# Side-chain replacements in a nanobody directed at DNA primase

The surface of DNA primase considered here comprises a helix near the end of the chain, the loops flanking it, and an earlier loop lying alongside. The binder is a nanobody (VHH) of 120 residues. All structures and binding effects described are computed predictions, and none has been measured.

Target sequence: MDATQFDLFVAEALTTERETDTVLGPDELYGLYTSWCLIHKAQPDAAGALFVALRERGIDPENCEMAMTGPAAADYILASAPSLI

Starting binder: QVQLQESGGGLVQAGGSLRLSCAASGRTRLIAMTAWFRQTPGKEREFVAAIIWFIDFTLYADSVKGRLTISRGNAKNTVSLQMNVLKPDDTAVYYCAAESFGSILGEAYWGQGTQVTVSS

A model of the two together, with the target as the first chain:
């Protein structure tokens, strides 16, 4: 998996503009990443590979200050809300 | 710590319209998604529509597409369900629900429901 996939994921699925007080932990970040991969018909890497790539880009999975956005966020929110659907 | 209050239910003739509202109060900045469900006695609760607050995304059950519209309301922290061309089959208690997301598990909040009755 080349670095271009992770660059696109960060650009399309993460934002610094927070409208909500929700927090992105490692599980939420990987879930969001897998939703992004499904939309792009891409094979997801293991969580460890994602987290290494995020740290290389200045994003700490254990203390992420970004919020989810884009179509991947919609897919993730719908998929992770089983109590409603 | 979110409270939801539905309004706008009532009795309407078939082919008519109703507008339901869901007002959220409390810690509303925790809300990621609001949805409408409906239930008739003896049946399972049915998903109707959902809207995500911080991105422009809506989703509808196939049974209501083209007739029902979910949107953010004019009042702050409200969501509306516009119901057009109503059928007797739309008769149900309509529930507003909200999902918040935290680092571990989201929490679901439910209103008490509002009755919609469509007469022939």
């Amino acid at each position: 998996m080349d670095a271009t996939q992770f660059d696109l994921f960060v650009a399309e699925a993460l934002t610094t503009e927070r409208e909500t007080d929700t927090v992105l932990g490692p599980d939420e970040l990987y879930g969001l990443y897998t939703s992004w991969c499904l939309i792009h018909k891409a094979q997801p890497d293991a969580a460890g590979a994602l987290f290494v790539a995020l740290r290389e880009r200045g994003i700490d999975p254990e203390n992420c200050e970004m919020a989810m956005t884009g179509p991947a966020a919609a897919d993730y929110i719908l998929a992770s809300a089983p109590s409603l659907i | 710590q979110v409270q939801l209050q539905e309004s706008g239910g009532g009795l309407v003739q078939a082919g008519g319209s109703l507008r339901l509202s869901c007002a959220a109060s409390g810690r509303t900045r925790l809300i990621a998604m609001t949805a409408w469900f409906r239930q008739t006695p003896g049946k399972e609760r049915e998903f109707v529509a959902a809207i995500i607050w911080f991105i422009d995304f809506t989703l509808y059950a196939d049974s209501v597409k083209g007739r029902l519209t979910i949107s953010r309301g004019n009042a702050k922290n409200t969501v509306s369900l516009q119901m057009n061309v109503l059928k007797p089959d739309d008769t149900a208690v309509y529930y507003c629900a909200a999902e918040s997301f935290g680092s571990i598990l989201g929490e679901a909040y439910w209103g008490q429901g509002t009755q919609v009755t469509v007469s022939s």

Numbering is sequential along each chain and follows no antibody scheme. Each variant is compared with the template, the best design up to that point. The first template is the starting binder, which has no reliably modelled position on the target.

(1) Once Ala32 to Leu in CDR1 and Ile104 to Gly in CDR3 are introduced, the binder is predicted to bind far more tightly. A defined complex emerges, with Leu32 nestled against target Thr20, Thr22, Met68 and Ile77, while Gly104 only grazes target Glu28. Leucine plausibly fills a largely nonpolar site, although the two contributions cannot be separated. This variant becomes the template.

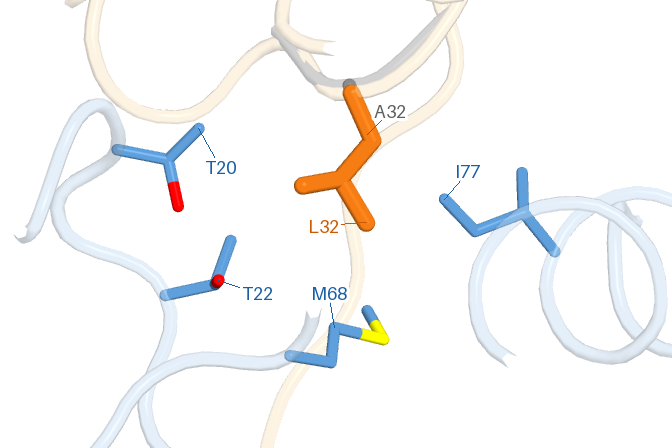
Ala32 to Leu beside target Thr20, Thr22, Met68 and Ile77, with the old side chain gray, the new one orange and target residues blue. Each close-up shows one of several predicted models, with close polar atoms joined by dashes; the description keeps to bonds found in a majority of the models.

(2) Leu32 to Asp with Gly104 to Arg disfavors predicted binding. Asp32 gives up the leucine's packing and merely brushes target Arg18 and Ile77, while Arg104 skims target Glu62 and Asn63. A short, charged side chain probably suits the leucine's site poorly, but either replacement may contribute. The template stands.

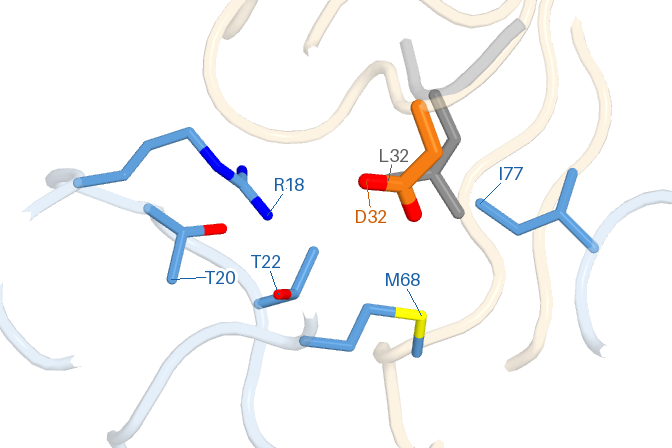
Leu32 to Asp, with target Arg18, Thr20, Thr22, Met68 and Ile77.

(3) Leu32 to Tyr with Phe101 to Val in CDR3 is strongly unfavorable for predicted binding. The template's Leu32 packing and the contact of Phe101 with target Tyr76 and Ser80 give way to a complex too uncertain to interpret. Neither replacement is kept.

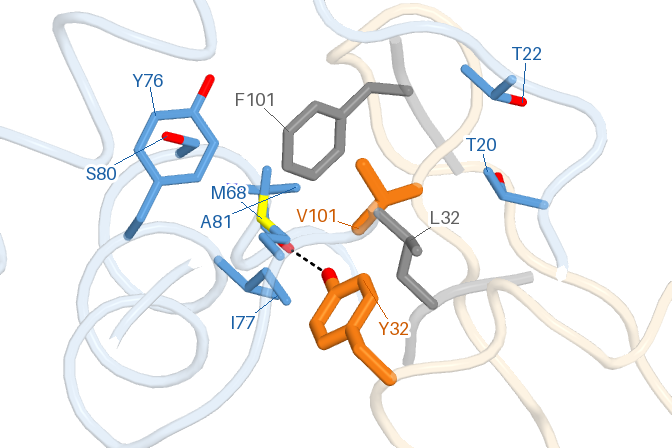
Leu32 to Tyr and Phe101 to Val, with target Thr20, Thr22, Met68, Tyr76, Ile77 and Ser80.

(4) For binding to the target, Gly102 to Tyr in CDR3 is computed to be harmful. Neither residue holds a steady contact with the target, so the contacts offer no explanation. Glycine, which may give the loop useful flexibility, stays.

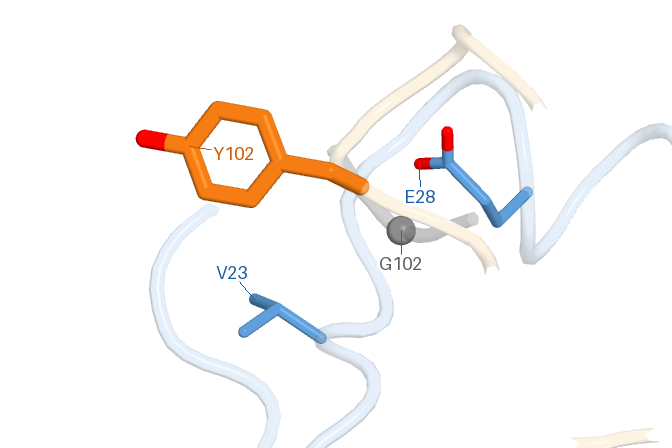
Gly102 to Tyr, with target Val23 and Glu28.

(5) What Arg29 to Asp in CDR1 and Phe54 to Ile in CDR2 do together is reduce predicted binding. Arg29 forms a salt bridge and a backbone hydrogen bond with target Asp21, whereas Asp29 brings a like charge close to it. Ile54 keeps the phenylalanine's contacts with target Glu19, Thr20, Met68 and Ile77. Repulsion is a likely but unisolated cause, and the template is unchanged.

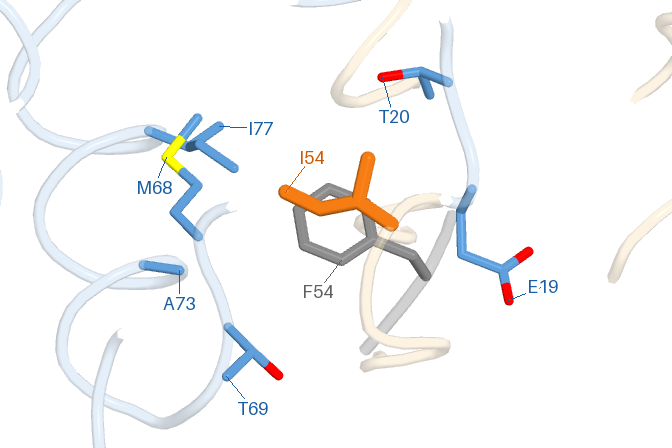
Phe54 to Ile, with target Glu19, Thr20, Met68 and Ile77.

(6) Judged against the template, Gly106 to Phe in CDR3 confers improved predicted binding. The glycine has no persistent partner, but the new ring lies against target Tyr76 and Ser80, presumably burying more of the helix surface. Phe106 is carried forward.

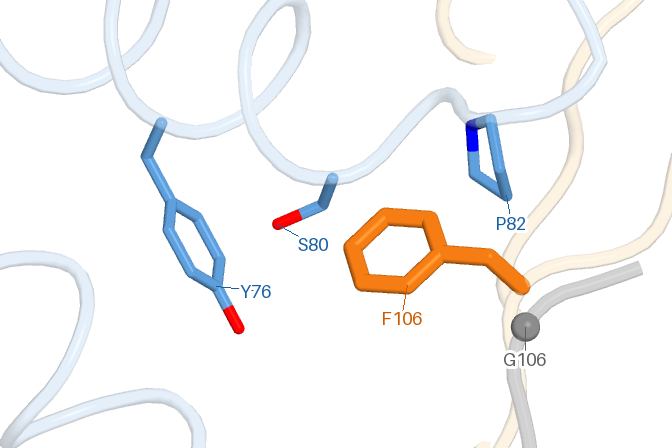
Gly106 to Phe, with target Tyr76, Ser80 and Pro82.

(7) With Leu32 to Glu and Ile52 to Thr in CDR2, the binder is expected to bind far more loosely. In the template, Leu32 meets target Thr22, Met68 and Ile77, and Ile52 meets Ala74 and Ile77. The variant cannot be placed reliably, perhaps because both replacements add polarity around Ile77, and it is discarded.

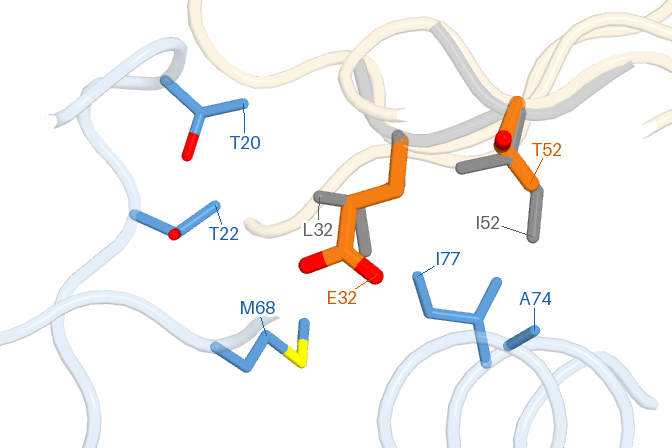
Leu32 to Glu and Ile52 to Thr laid onto the template's pose, with target Thr22, Met68, Ala74 and Ile77.

(8) Arg29 to Leu strongly disfavors binding in the model. Leucine cannot reproduce the salt bridge to target Asp21 and may be ill suited to this polar loop, but with no dependable pose the cause remains uncertain. The template keeps Arg29.

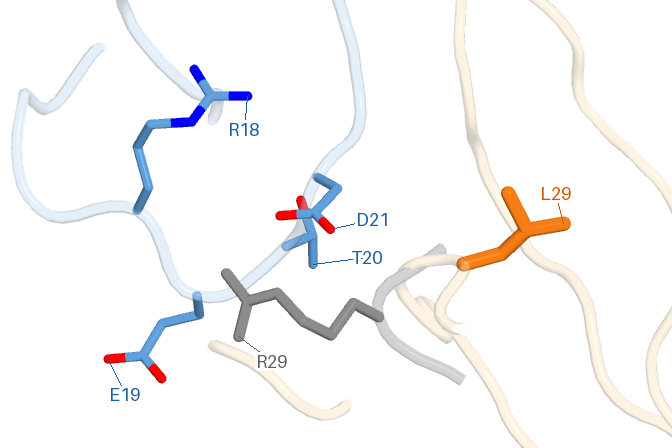
Arg29 to Leu laid onto the template's pose, with target Arg18, Glu19, Thr20 and Asp21.

(9) Glu99 to Thr with Phe101 to Leu, both in CDR3, is favorable for predicted binding. Thr99 rests on target Ala81 as the glutamate did, but without a charge. Phe101 now lies against target Thr22 and Glu28; Leu101 keeps only Thr22 and adds a backbone hydrogen bond to it. Binder Phe106 also reaches target Pro82. Either replacement may account for the gain, and both enter the template.

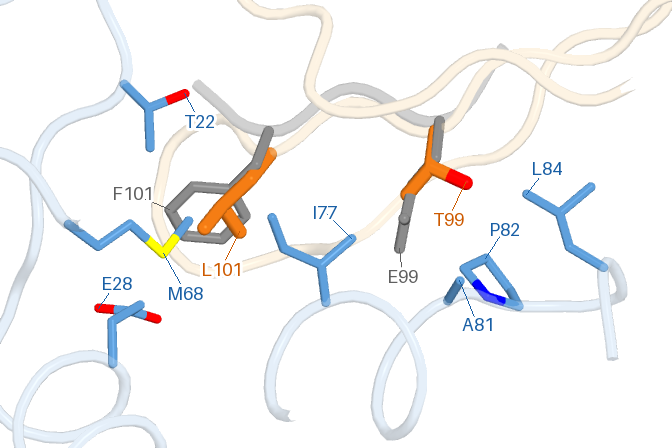
Glu99 to Thr and Phe101 to Leu, with target Thr22, Glu28 and Ala81.

(10) For predicted binding, Phe57 to Trp in CDR2 is essentially inconsequential. Both rings cover target Ala74 and Leu78, suggesting that this patch accepts a larger aromatic group without rewarding it. Phe57 remains.

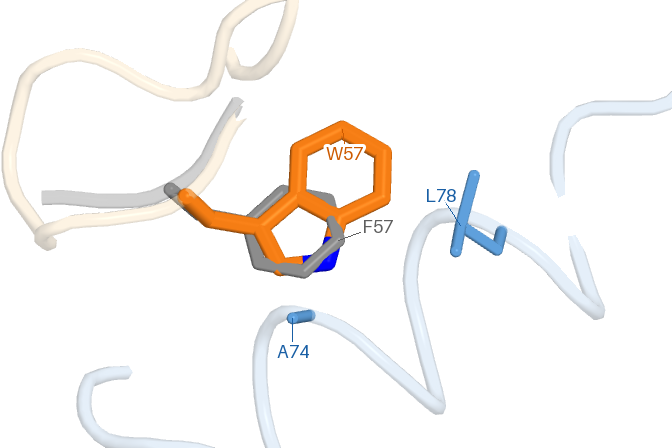
Phe57 to Trp, with target Ala74 and Leu78.

(11) The joint effect of Arg29 to Tyr and Leu32 to Tyr is to reduce predicted binding sharply. Bulky rings replace the partner of target Asp21 and the residue seated on target Thr20, Met68 and Ile77, and no trustworthy arrangement results. Both are dropped.

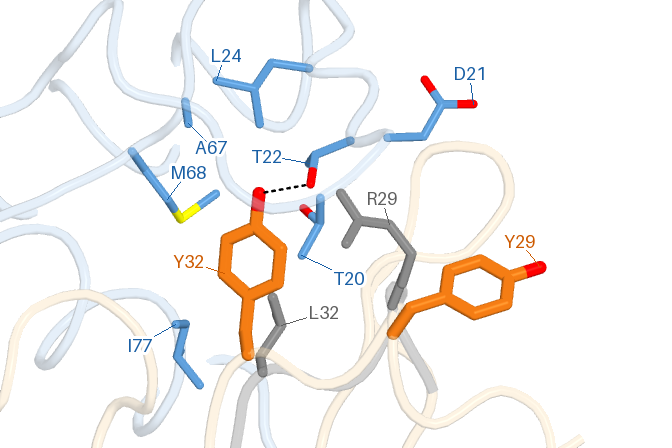
Arg29 to Tyr and Leu32 to Tyr, with target Thr20, Asp21, Met68 and Ile77.

(12) Relative to the template, Phe106 to Leu confers greatly diminished predicted binding. Leucine retains target Ser80 but loses Tyr76 and Pro82, and the hydrogen bond from binder Leu101 to target Thr22 disappears. A broad ring seems to span this surface better than a branched chain, so Phe106 stays.

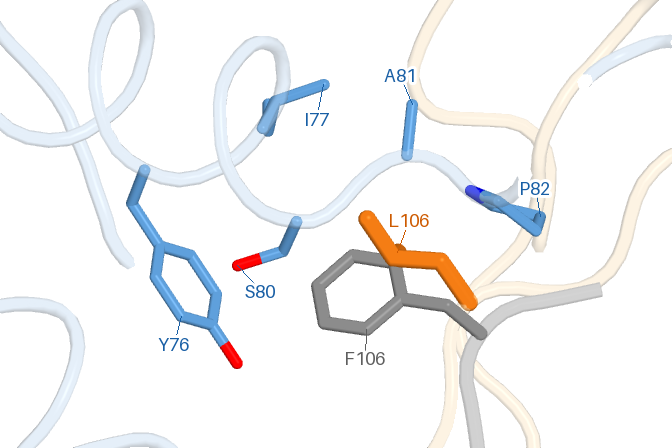
Phe106 to Leu, with target Tyr76, Ser80 and Pro82.

(13) Once Leu32 to Tyr is introduced alone, the binder is modelled as binding far more loosely. Tyrosine still touches target Met68 and Ile77 and gains a hydrogen bond to Thr22, but it leaves Thr20, and binder Thr99 parts from target Ala81. The ring is probably too large for the site, despite the added bond. Leu32 is retained.

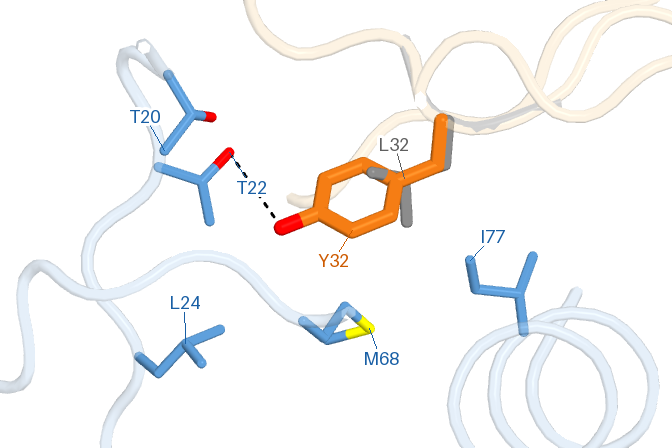
Leu32 to Tyr, with target Thr20, Thr22, Met68 and Ile77.

(14) Arg29 to Leu with Leu101 to Ile strongly disfavors predicted binding. Leu29 keeps the backbone bond to target Asp21 without the salt bridge, and Ile101 touches target Thr22 and Glu28 but loses the bond to Thr22. Since Leu29 was damaging alone, the isoleucine's share is unknown. The template stands.

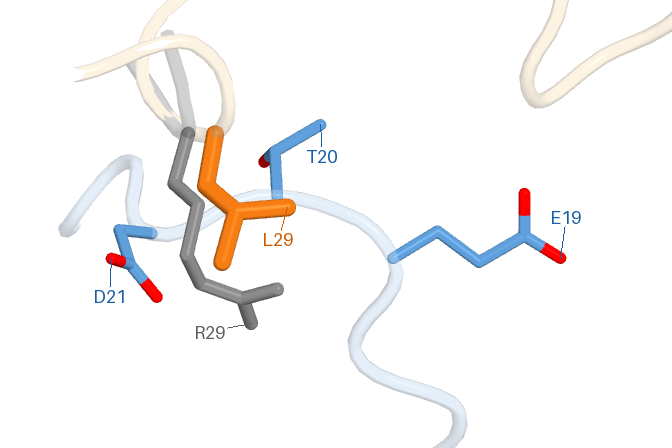
Arg29 to Leu, with target Glu19, Thr20 and Asp21.

(15) Arg29 to Gly is favorable for computed binding. Only the backbone hydrogen bond to target Asp21 survives, while binder Trp53 gains target Glu19 and Thr20, and framework Phe47 gains target Ile85. The salt bridge is therefore dispensable. One reading is that a side chain here hinders seating, a cost that arginine partly repays through its charge and leucine does not. Gly29 joins the template.

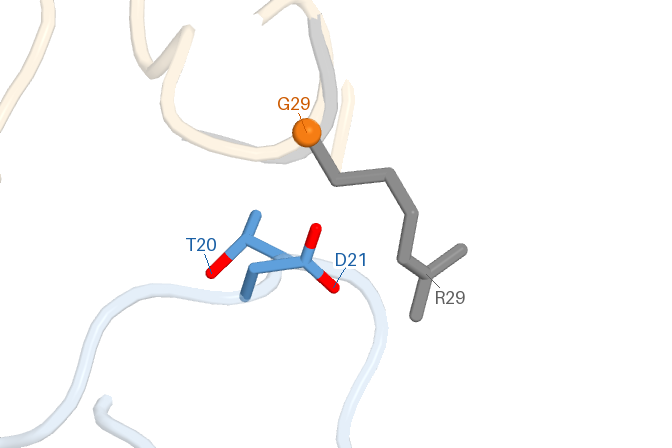
Arg29 to Gly, with target Thr20 and Asp21.

(16) For binding to the target, Met33 to Leu in CDR1 with Ile52 to Val is predicted to be very harmful. Leu33 preserves the methionine's contacts with target Ile77 and Leu78, but the shorter Val52 scarcely reaches Ala74 and Ile77. Binder Trp53 and Ile55 also lose contacts. Loosened CDR2 packing is plausible, though Leu33 may share responsibility. Neither is kept.

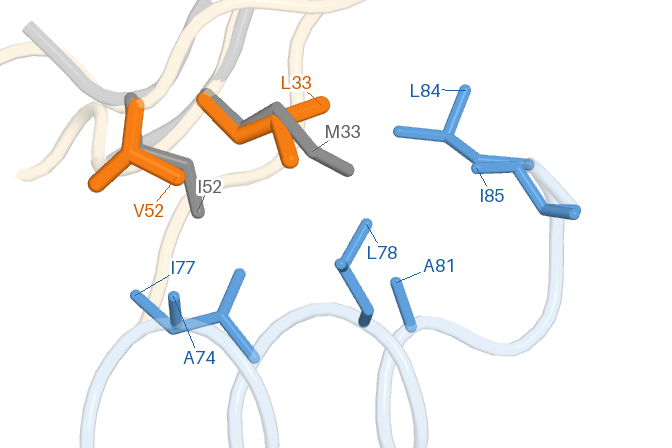
Met33 to Leu and Ile52 to Val, with target Ala74, Ile77 and Leu78.

(17) What Leu30 to Tyr in CDR1 does is leave predicted binding about as it was. Tyrosine extends the leucine's contact with target Asp21 to Thr22, apparently to little advantage. Leu30 remains.

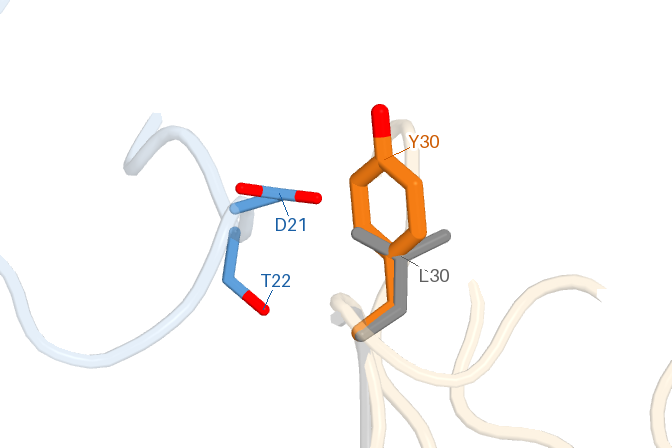
Leu30 to Tyr, with target Asp21 and Thr22.

(18) Judged against the template, Ile55 to Leu in CDR2 with Leu101 to Pro confers much weaker predicted binding. Leu55 keeps target Thr69 and Ala74 and adds Ala73. Pro101 still touches target Thr22 but loses the hydrogen bond. Proline lacks an amide hydrogen and constrains the backbone, making it the likelier, though unproven, cause. The template is unchanged.

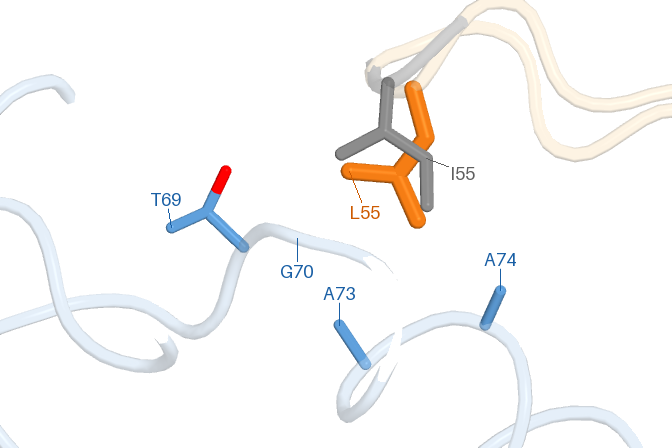
Ile55 to Leu, with target Thr69, Gly70, Ala73 and Ala74.

(19) With Phe54 to Asn, the binder is expected to bind far more loosely. Packing against target Glu19, Thr20, Met68 and Ile77 is exchanged for hydrogen bonds to the backbone of Glu19 and Met68, and binder Leu32 loses Met68. These bonds and a new salt bridge from binder Arg72 to target Glu19 apparently cannot replace the buried ring. Phe54 is retained.

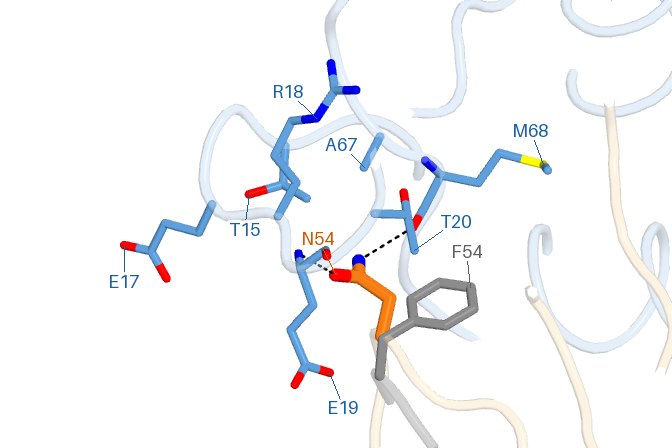
Phe54 to Asn, with target Glu19, Thr20 and Met68.

The best design is variant 15, which differs from the start by Gly29, Leu32, Thr99, Leu101, Gly104 and Phe106. It has a confidently modelled interface and far better predicted binding.

Final binder: QVQLQESGGGLVQAGGSLRLSCAASGRTGLILMTAWFRQTPGKEREFVAAIIWFIDFTLYADSVKGRLTISRGNAKNTVSLQMNVLKPDDTAVYYCAATSLGSGLFEAYWGQGTQVTVSS

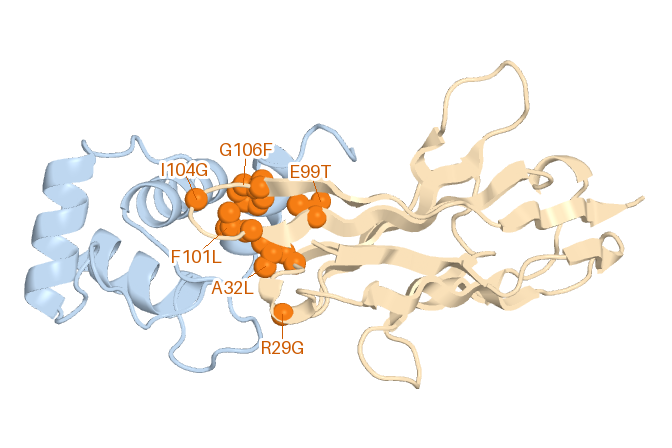
The final complex, with the target pale blue, the binder pale orange and side chains that differ from the start as orange spheres.

The predictions favor close nonpolar packing around target Met68, Ala74, Ile77 and Leu78, supplied by binder Leu32, Met33, Ile52, Phe54, Ile55 and Phe57. Position 32 does best with a medium aliphatic side chain, and positions 54 and 106 with phenylalanine, the latter covering target Tyr76 and Ser80. Along the target's Asp21 and Thr22, they favor backbone hydrogen bonds, made by Gly29 and Leu101. Binder Thr99 rests on target Ala81, and framework Phe37, Phe47 and Trp110 cover target Leu84 and Ile85. Positions 30 and 57 tolerate larger aromatic residues without gain.

The predictions discourage tyrosine at binder positions 32 and 102, leucine at 29 and 106, and asparagine at 54. On evidence from paired replacements only, they also discourage acidic residues at 29 and 32, shorter side chains at 52, and proline at 101. On this surface, a new side-chain hydrogen bond is not predicted to compensate for disturbed packing.